Researcher: The target is a DUF222 domain-containing protein from Streptomyces, possibly just one domain of it: MNGRVTHTVMDDELAGLLEDLDGLSWVPGVDLILAGIREAATAATDGRLDTDTTSTLLSAIANPHGPDLTAALAHLAQHLTSTQNRALDQLDPHTAKKVAELGERHAHDTALYAPKDGPNEAAGLIYPST

The starting antibody Fv, with heavy (H:) and light (L:) chains each numbered sequentially, is: VH: DVQLQESGPSLVKPSQTLSLTCSVTGDPSRMYLLSWIRKFPGNRLEYMGYVLGENIIVYNPSLKSRISITRDTSKNQYYLDLNSVTTEDTATYYCANFLRGYWGQGTLVTVSA VL: DIVLTQSPATLSVTPGNSVSLSCRASQSVRNLLHWYQQKSHESPRLLIKFASESMSGIPSRFSGSGSGTDFTLSINSVETEDFGMYFCQQSGGPNPTFGGGTKLEIK

The predicted pose of the binder on its target:
């Protein structure tokens, strides 16, 4: 493969999303989440992943048959809209209930409707299991 | 390449609203963060605020009572409104995506009777 | 607000020599500190982001270092096109702030 070492750069769309979201790095947790995404992406371009770890990472991101980061982020949003978030203590009870219901609906709808079939099928093609 | 260009009046009277437009051209896909920054006479830079997407808006607290930053996604344009201006608002105004390093050329706005 | 103090206010240098510009934050901004160059009649140009990450197309003679509250922009072998204003900017809080700038001028 004559000089075909051109996979050393991050996808332009991903790089752009991360660069814009870096504007929110002052919010607790945001910079760590972005750092995790950036680490996984650079591991791929640096050749530090193989077919096993690529397949595993795809399933970790989007898994129709188990836990995944898609669900974890949806439940983080539910947590932030719940009474567990002390920032919401001053809301009137009607507003607080509505906010909590929106977060619960998001987590529920993500579990039912988030499209996970593409990454799941790709993971199986990359590392076939029995 | 993304290109940013500020436009609007160069002279505004005290107590009026300063209104500027930032037009985004070139390859603007996937750019969601837009900031307004101004440079006063004497080389002092002040961050005014930003919008990320359509709904995340953060303003400089010192301007919060009189600033508005908005976006028209159909035209790839962003707007700055600064109400109740005084001569102390005389500055060069820039629109920018400061984390990607894109800056407009800047527009000088003079507030004078 | 987080105050950024840049020193010196003016730095006179003979081309070919090296210089260091200082930026000190009033509280930790971790690595969320960025460096800009602005020449007369030009817009600011982002040189370094996140304390030490050089932007594409920036000459290798520019480098950044530091974390927390103390940051340095180094210019190795200053060239005549390097003269102008240099600003630091933090994004470690909800209100990004700029330093007062360092003017780099010919000695």
């Amino acid at each position: 493969m004559n000089g075909r070492v051109t996979h050393t750069v991050m996808d332009d769309e991903l790089a752009g999303l991360l660069e814009d979201l870096d504007g929110l790095s002052w919010v607790p947790g945001v910079d760590l989440i972005l750092a995790g995404i950036r680490e996984a992406a650079t591991a791929a371009t640096d050749g530090r992943l193989d077919t096993d770890t690529t397949s595993t990472l795809l399933s970790a991101i989007a898994n129709p048959h188990g836990p995944d980061l898609t669900a974890a982020l949806a439940h983080l949003a539910q947590h932030l809209t719940s009474t567990q978030n002390r920032a919401l203590d001053q809301l009137d009870p009607h507003t607080a209930k509505k906010v909590a219901e929106l977060g619960e609906r998001h987590a529920h709808d993500t579990a039912l409707y988030a499209p996970k079939d593409g990454p799941n099928e790709a993971a199986g093609l990359i590392y076939p299991s029995t | 390449d993304v290109q940013l260009q500020e436009s609007g009046p160069s002279l505004v009277k005290p107590s009026q609203t300063l209104s500027l437009t930032c037009s985004v051209t070139g390859d603007p896909s996937r750019m969601y963060l837009l900031s307004w920054i101004r440079k006063f006479p004497g080389n002092r830079l002040e961050y005014m605020g930003y919008v990320l997407g359509e709904n995340i808006i953060v303003y400089n607290p010192s301007l919060k009572s009189r600033i508005s930053i908005t976006r028209d996604t159909s035209k790839n344009q962003y707007y700055l409104d600064l109400n109740s201006v005084t001569t102390e608002d005389t500055a060069t105004y820039y629109c920018a995506n400061f984390l990607r390093g894109y800056w407009g050329q800047g527009t000088l706005v003079t507030v004078s009777a | 607000d987080i105050v950024l103090t840049q020193s010196p206010a003016t730095l006179s240098v003979t081309p070919g020599n090296s210089v260091s510009l200082s930026c000190r934050a009033s509280q930790s901004v971790r690595n969320l500190l960025h460096w800009y160059q602005q020449k007369s009649h030009e817009s600011p140009r982002l040189l370094i982001k996140f304390a030490s990450e050089s932007m594409s197309g920036i000459p290798s003679r520019f480098s950044g270092s530091g974390s927390g509250t103390d940051f340095t922009l180094s210019i190795n072998s200053v060239e005549t096109e390097d003269f102008g204003m240099y600003f630091c900017q933090q994004s470690g809080g909800p209100n990004p702030t700029f330093g007062g700038g360092t003017k780099l001028e010919i000695k």

Modeller: All structures and outcomes here are computed predictions about the binding interface, not measurements.

Researcher: In which direction does L:Gly92Ala shift predicted affinity?

Modeller: Neither; affinity is likely unchanged. This CDR-L3 position only grazes the target's Trp26, with or without the added methyl group. The starting design stays.

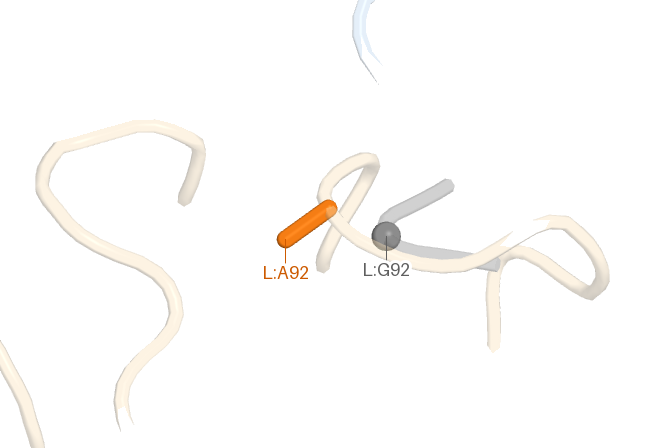
L:Gly92Ala, with no target residue near enough to draw; close-ups show old side chains in gray, new ones in orange and target residues in blue. Only one of the repeated predictions is pictured each time, with dashes for its possible hydrogen bonds; the text counts only contacts that most of the models share.

Researcher: Do H:Leu33Ala, H:Tyr50His and L:Gly92Ser together do anything to binding?

Modeller: Yes, they are predicted to weaken it. H:Leu33 in CDR-H1 rests against target Asp20, while H:Tyr50 in CDR-H2 touches Leu24 and hydrogen-bonds to Trp26 and the Gly23 backbone. Shrinking both may hollow out the interface, but this candidate has no reliable pose to inspect.

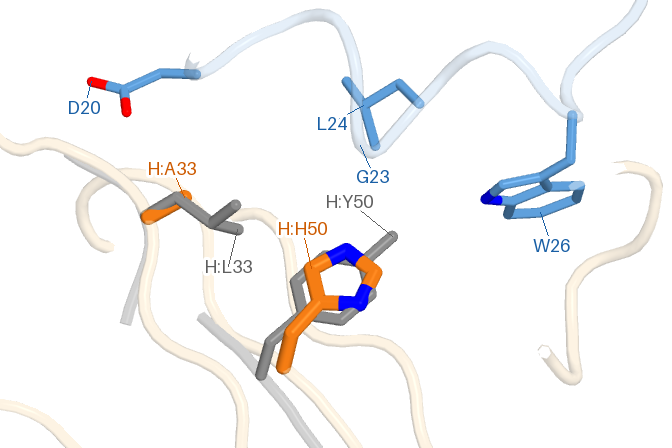
H:Tyr50His and H:Leu33Ala with target Asp20, Gly23, Leu24 and Trp26.

Researcher: Can I order H:Leu33Phe with L:Leu32Ala and L:Phe50Leu and expect to keep binding?

Modeller: Yes, predicted binding holds steady. H:Phe33 keeps target Asp20 and also reaches Gly23. Meanwhile, L:Ala32 in CDR-L1 gives up the leucine's contact with Ser25, and L:Leu50 in CDR-L2 only brushes Asp22, where the phenylalanine packed. These changes may offset one another or each matter little. None is kept.

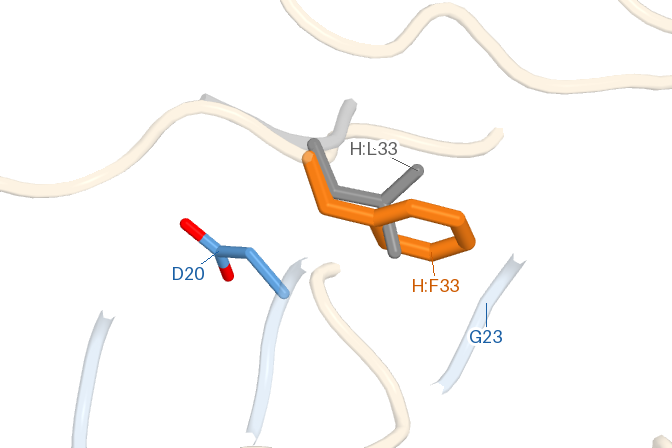
H:Leu33Phe with target Asp20 and Gly23.

Researcher: Would you classify H:Tyr50Ala plus L:Gly93Pro as affinity-enhancing, affinity-reducing or neutral?

Modeller: Affinity-reducing, by prediction, and the pose is uncertain. Alanine removes the ring and hydroxyl that meet target Gly23, Leu24 and Trp26. Proline could also constrain CDR-L3 beside Trp26, so either edit may be responsible.

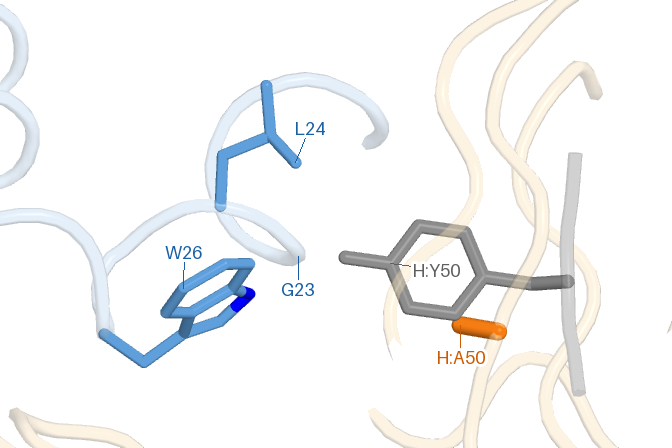
H:Tyr50Ala with target Gly23, Leu24 and Trp26.

Researcher: Is the L:Leu32His candidate a stronger or weaker binder than the best design so far?

Modeller: A stronger one, in the prediction. Leucine merely packs against Ser25, in a target loop. Histidine keeps that packing and hydrogen-bonds to the serine's side chain and backbone, so a polar ring appears to suit this polar spot. This becomes the best design so far.

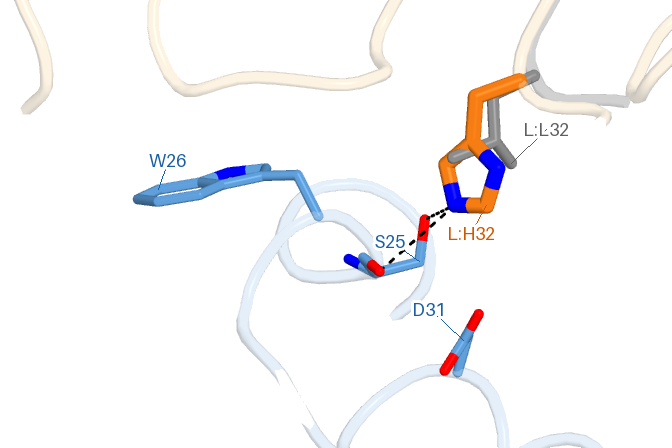
L:Leu32His with target Ser25, Trp26 and Asp31.

Researcher: Which way do H:Tyr50His and L:Gly92Ala move affinity?

Modeller: Downward; affinity likely drops, and no dependable pose emerges. L:Gly92Ala was neutral alone, which points to H:Tyr50His. Histidine may be too small to fill the tyrosine's place against target Leu24 and Trp26.

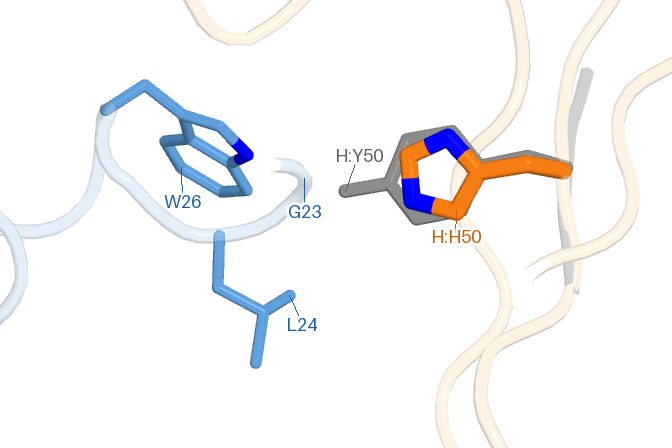
H:Tyr50His with target Gly23, Leu24 and Trp26.

Researcher: Does H:Leu33Phe alone do anything to binding?

Modeller: Not really; it is predicted to be neutral. The ring again adds target Gly23 to the Asp20 contact. H:Leu52 and H:Leu99 also settle against Asp20, and H:Leu99 reaches Glu19. The extra contact brings no clear benefit, so the edit is set aside.

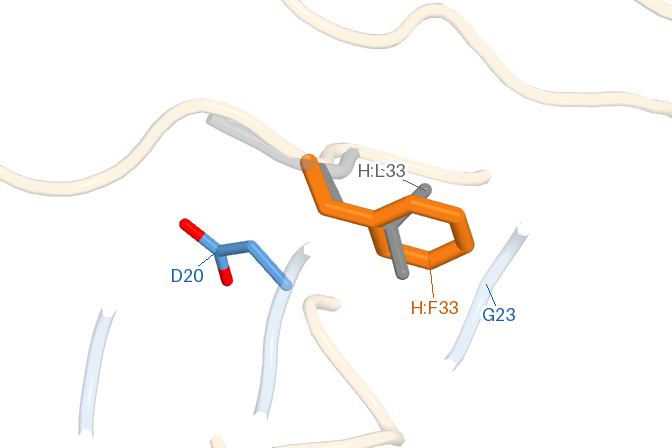
H:Leu33Phe with target Asp20 and Gly23.

Researcher: If I order H:Tyr32Trp, H:Leu33Phe and H:Val58Ile together, should binding hold?

Modeller: Yes, predicted binding improves. In CDR-H1, H:Trp32 keeps the tyrosine's packing and backbone hydrogen bond with target Asp20 but loses Leu17. H:Phe33 covers Asp20 and Gly23, and H:Leu99 gains contact with both. Position H:58 in CDR-H2 makes no lasting contact with either side chain. H:Leu33Phe was neutral alone, so the gain probably needs at least one other edit, though the contacts don't say which. All three carry forward.

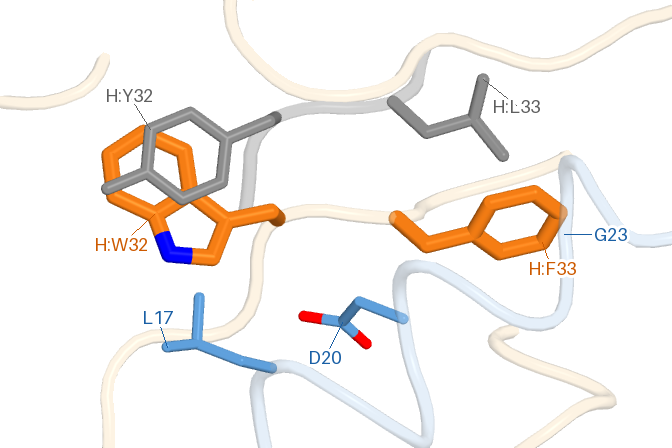
H:Tyr32Trp and H:Leu33Phe with target Leu17, Asp20 and Gly23.

Researcher: How would you classify H:Leu52Tyr with L:Pro94Asn?

Modeller: Strongly affinity-reducing, as modelled. H:Tyr52 in CDR-H2 adds target Leu21 to the leucine's contacts with Asp20 and Leu24, L:Asn94 still lies against Trp26, and L:His32 reaches Asp31. However, H:Phe33 loses Asp20, and H:Leu99 loses Asp20 and Gly23. The bulkier tyrosine may push its neighbours off the helix, or CDR-L3 may need the proline's rigidity.

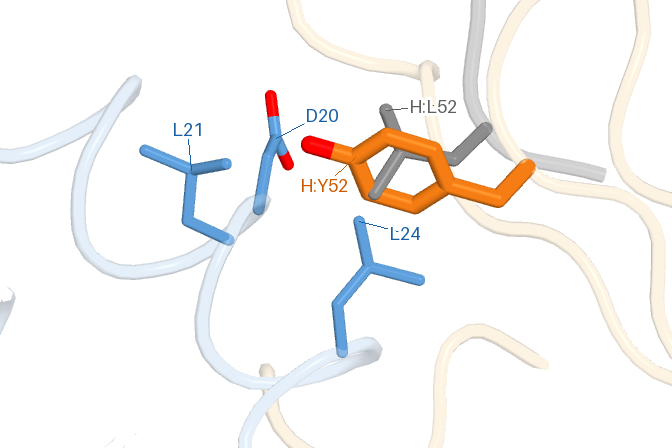
H:Leu52Tyr with target Asp20, Leu21 and Leu24.

Researcher: Do H:Arg100Ser and L:Ser56Tyr make a stronger or a weaker binder?

Modeller: A weaker one is predicted. H:Arg100 in CDR-H3 forms salt bridges with target Glu19 and Asp20 and hydrogen-bonds to the Gly16 backbone. Serine only skims Glu19, and neighbouring H:Leu99 loses its packing, although H:Phe98 picks up Gly23. Position L:56 stays clear of the target, so losing the positive charge beside this acidic helix is the likelier cause.

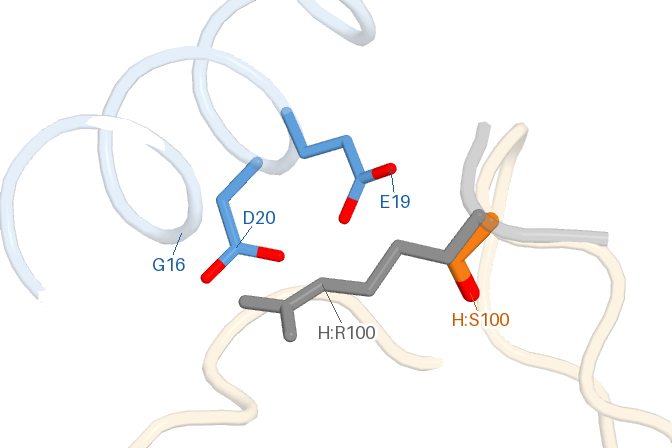
H:Arg100Ser with target Gly16, Glu19 and Asp20.

Researcher: Where does affinity go with H:Trp32Lys and L:His32Leu?

Modeller: Downward, according to the prediction. H:Lys32 keeps the backbone hydrogen bond to target Asp20 but lacks the ring's packing, and forms no salt bridge. H:Phe33, H:Asn97 and H:Leu99 lose their hold on Asp20 too. L:Leu32 cannot hydrogen-bond to Ser25, undoing the earlier gain. Both edits plausibly contribute.

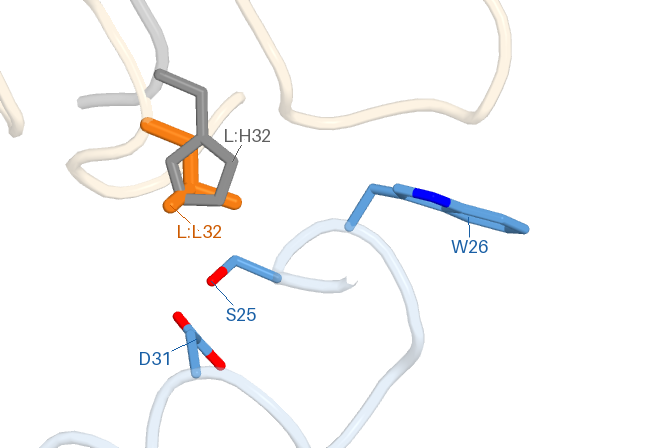
L:His32Leu with target Ser25, Trp26 and Asp31.

Researcher: Do H:Phe98Pro and L:Ser91Gln affect binding at all?

Modeller: Yes, they are predicted to strengthen it. L:Ser91 in CDR-L3 hardly reaches target Trp26, whereas the longer glutamine packs against it and hydrogen-bonds to the Gly23 backbone. Position H:98 has no stable contact before or after, though proline may reshape CDR-H3: H:Leu99 loses some packing and H:Arg100 its bond to Gly16. The glutamine offers the more visible explanation, but it isn't tested alone. Both edits are kept.

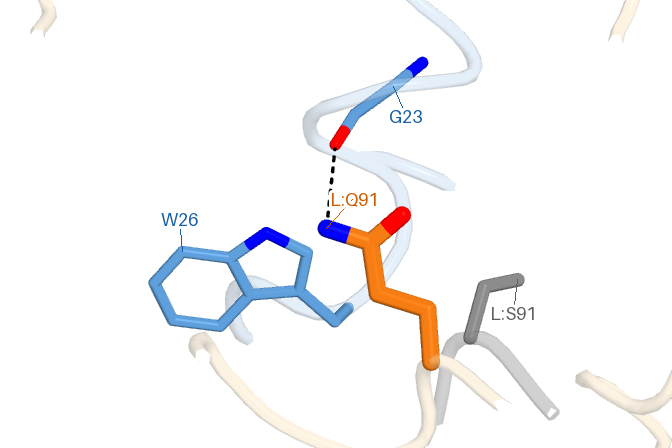
L:Ser91Gln with target Gly23 and Trp26.

Researcher: Can I order H:Arg30Ile, H:Ile56Thr and L:Gly93Phe and expect to keep binding?

Modeller: No, predicted binding drops sharply, leaving no trustworthy pose. The edits remove H:Arg30's salt bridges from CDR-H1 to target Asp12 and Glu13, put a smaller polar residue where H:Ile56 in CDR-H2 meets Leu24, and add bulk beside Trp26. Any of these could be costly.

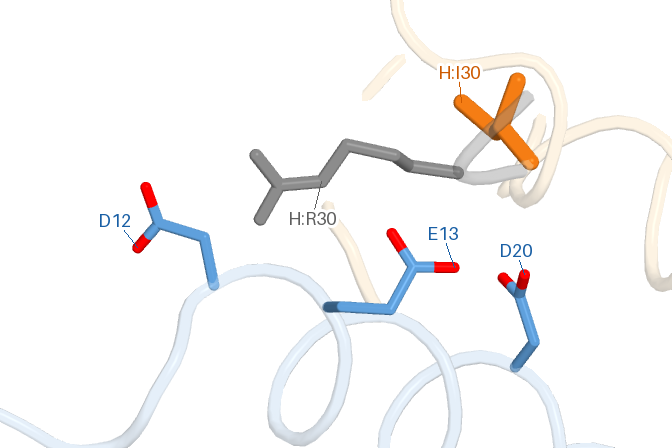
H:Arg30Ile laid onto the earlier design's pose, with target Asp12, Glu13 and Asp20.

Researcher: Is the candidate with H:Phe33Tyr, H:Ile56Tyr and L:Gly93Ser enhancing, reducing or neutral?

Modeller: It is predicted to reduce affinity greatly, and the contacts don't explain why. H:Tyr33 still meets target Asp20 and Gly23, H:Tyr56 meets Leu24, and L:Ser93 grazes Trp26. H:Arg100 even regains its bond to Gly16. Every candidate replacing L:Gly93 fares worse, so the loop may need glycine's flexibility, but other edits always accompany that change.

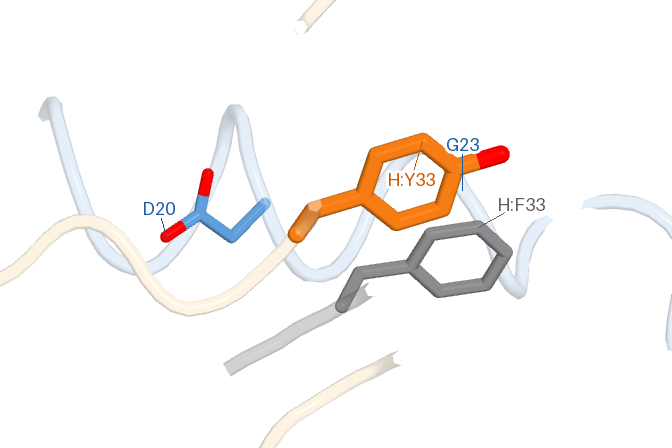
H:Phe33Tyr with target Asp20 and Gly23.

Researcher: With H:Ser29Gly and L:Pro96Phe, is the binder stronger or weaker than the best design so far?

Modeller: Stronger, as computed. L:Pro96 in CDR-L3 makes no regular contact, while phenylalanine packs against target Trp26. L:Gln91 leaves that ring and gains hydrogen bonds to Ser25 and the Asp22 backbone, and H:Arg100 recovers its bond to Gly16. Position H:29 in CDR-H1 stays off the target. Aromatic packing plausibly drives the gain, though an indirect effect of the glycine remains possible. Both edits carry forward.

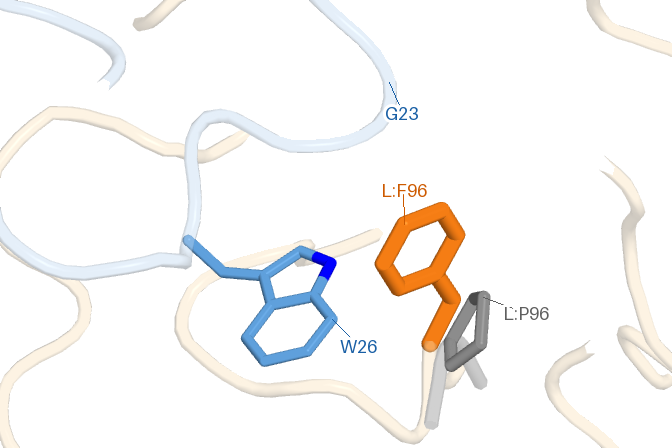
L:Pro96Phe with target Gly23 and Trp26.

Researcher: In which direction do H:Leu52Arg and L:Pro94Gly shift affinity?

Modeller: Steeply downward in the prediction, with no convincing pose. Arginine puts a long, charged side chain where leucine fits against target Asp20 and Leu24, and glycine removes the proline ring that meets Trp26. These positions again change together, so their effects can't be separated.

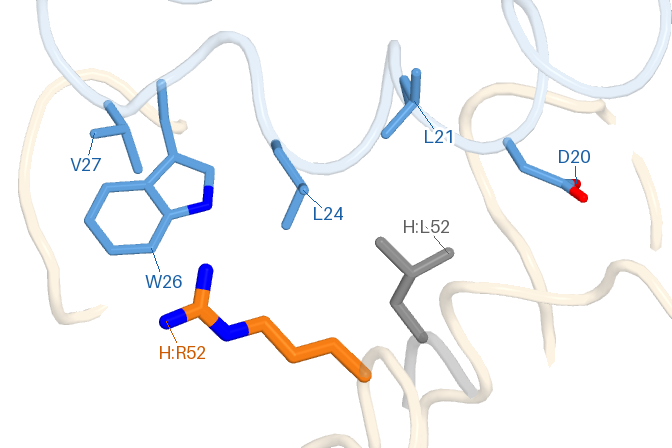
H:Leu52Arg with target Asp20, Leu21, Leu24, Trp26 and Val27.

Researcher: Does H:Tyr50Trp do anything to binding?

Modeller: Not really; the prediction is neutral. Tryptophan trades the tyrosine's hydrogen bond to target Trp26 for packing against Leu24 and Trp26, and L:His32 also gains contact with Trp26. Considering the histidine and alanine candidates, a large aromatic ring seems to matter more here than that particular bond. Tyrosine stays.

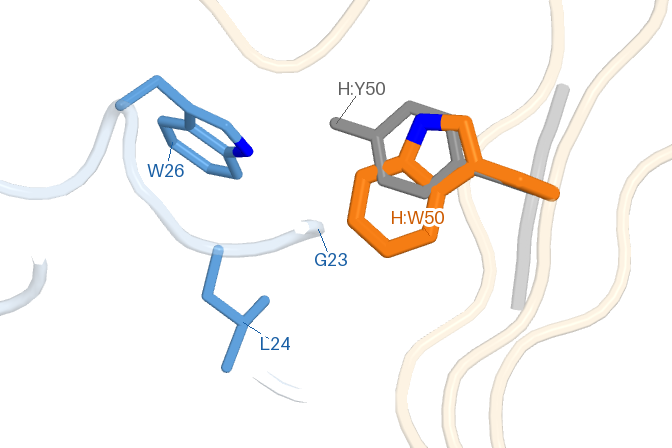
H:Tyr50Trp with target Gly23, Leu24 and Trp26.

Researcher: Which design is best overall?

Modeller: The one carrying H:Ser29Gly, H:Tyr32Trp, H:Leu33Phe, H:Val58Ile, H:Phe98Pro, L:Leu32His, L:Ser91Gln and L:Pro96Phe. Its predicted binding is far better than the starting design's, and its interface is modelled with confidence.

Its sequence is: VH: DVQLQESGPSLVKPSQTLSLTCSVTGDPGRMWFLSWIRKFPGNRLEYMGYVLGENIIIYNPSLKSRISITRDTSKNQYYLDLNSVTTEDTATYYCANPLRGYWGQGTLVTVSA VL: DIVLTQSPATLSVTPGNSVSLSCRASQSVRNHLHWYQQKSHESPRLLIKFASESMSGIPSRFSGSGSGTDFTLSINSVETEDFGMYFCQQQGGPNFTFGGGTKLEIK

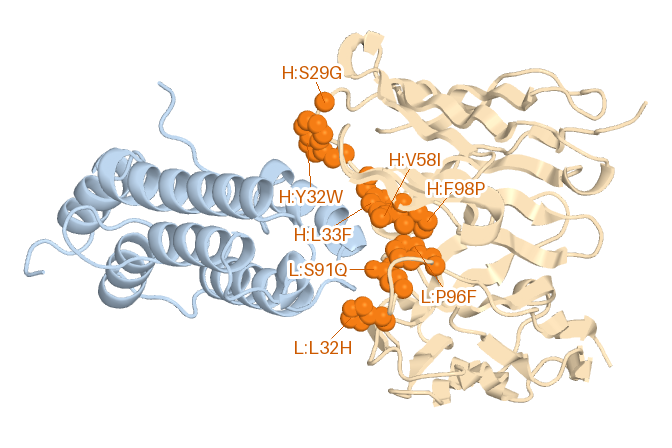
The whole final complex, with the target pale blue, the binder pale orange and side chains that differ from the start as orange spheres.

Researcher: What does this target want from a binder?

Modeller: Along its acidic helix, the predictions favor positive charge and close packing. H:Arg100 pairs with target Asp20 and touches Gly16 and Glu19, while H:Arg30 lies against Glu13. H:Asn97 and the H:Trp32 backbone hydrogen-bond to Asp20, with aromatic rings at H:32 and H:33 packed around it. Further along, L:Arg30 pairs with Asp31, though no candidate tests that.

At target Asp22 and Ser25, they favor polar side chains long enough to hydrogen-bond, as L:His32 and L:Gln91 do. Leu24 sits against the aliphatic H:Leu52 and H:Ile56. Trp26 appears to suit rings and hydrophobic groups: tyrosine or tryptophan at H:50, along with H:Ile58, L:Pro94 and L:Phe96.

The predictions argue against shrinking H:50, removing the arginines at H:30 and H:100, or returning L:32 to leucine. They also suggest caution in replacing H:Trp32, H:Leu52, H:Ile56, L:Gly93 or L:Pro94. Most of these warnings rest on combined edits, so the share of each position is uncertain.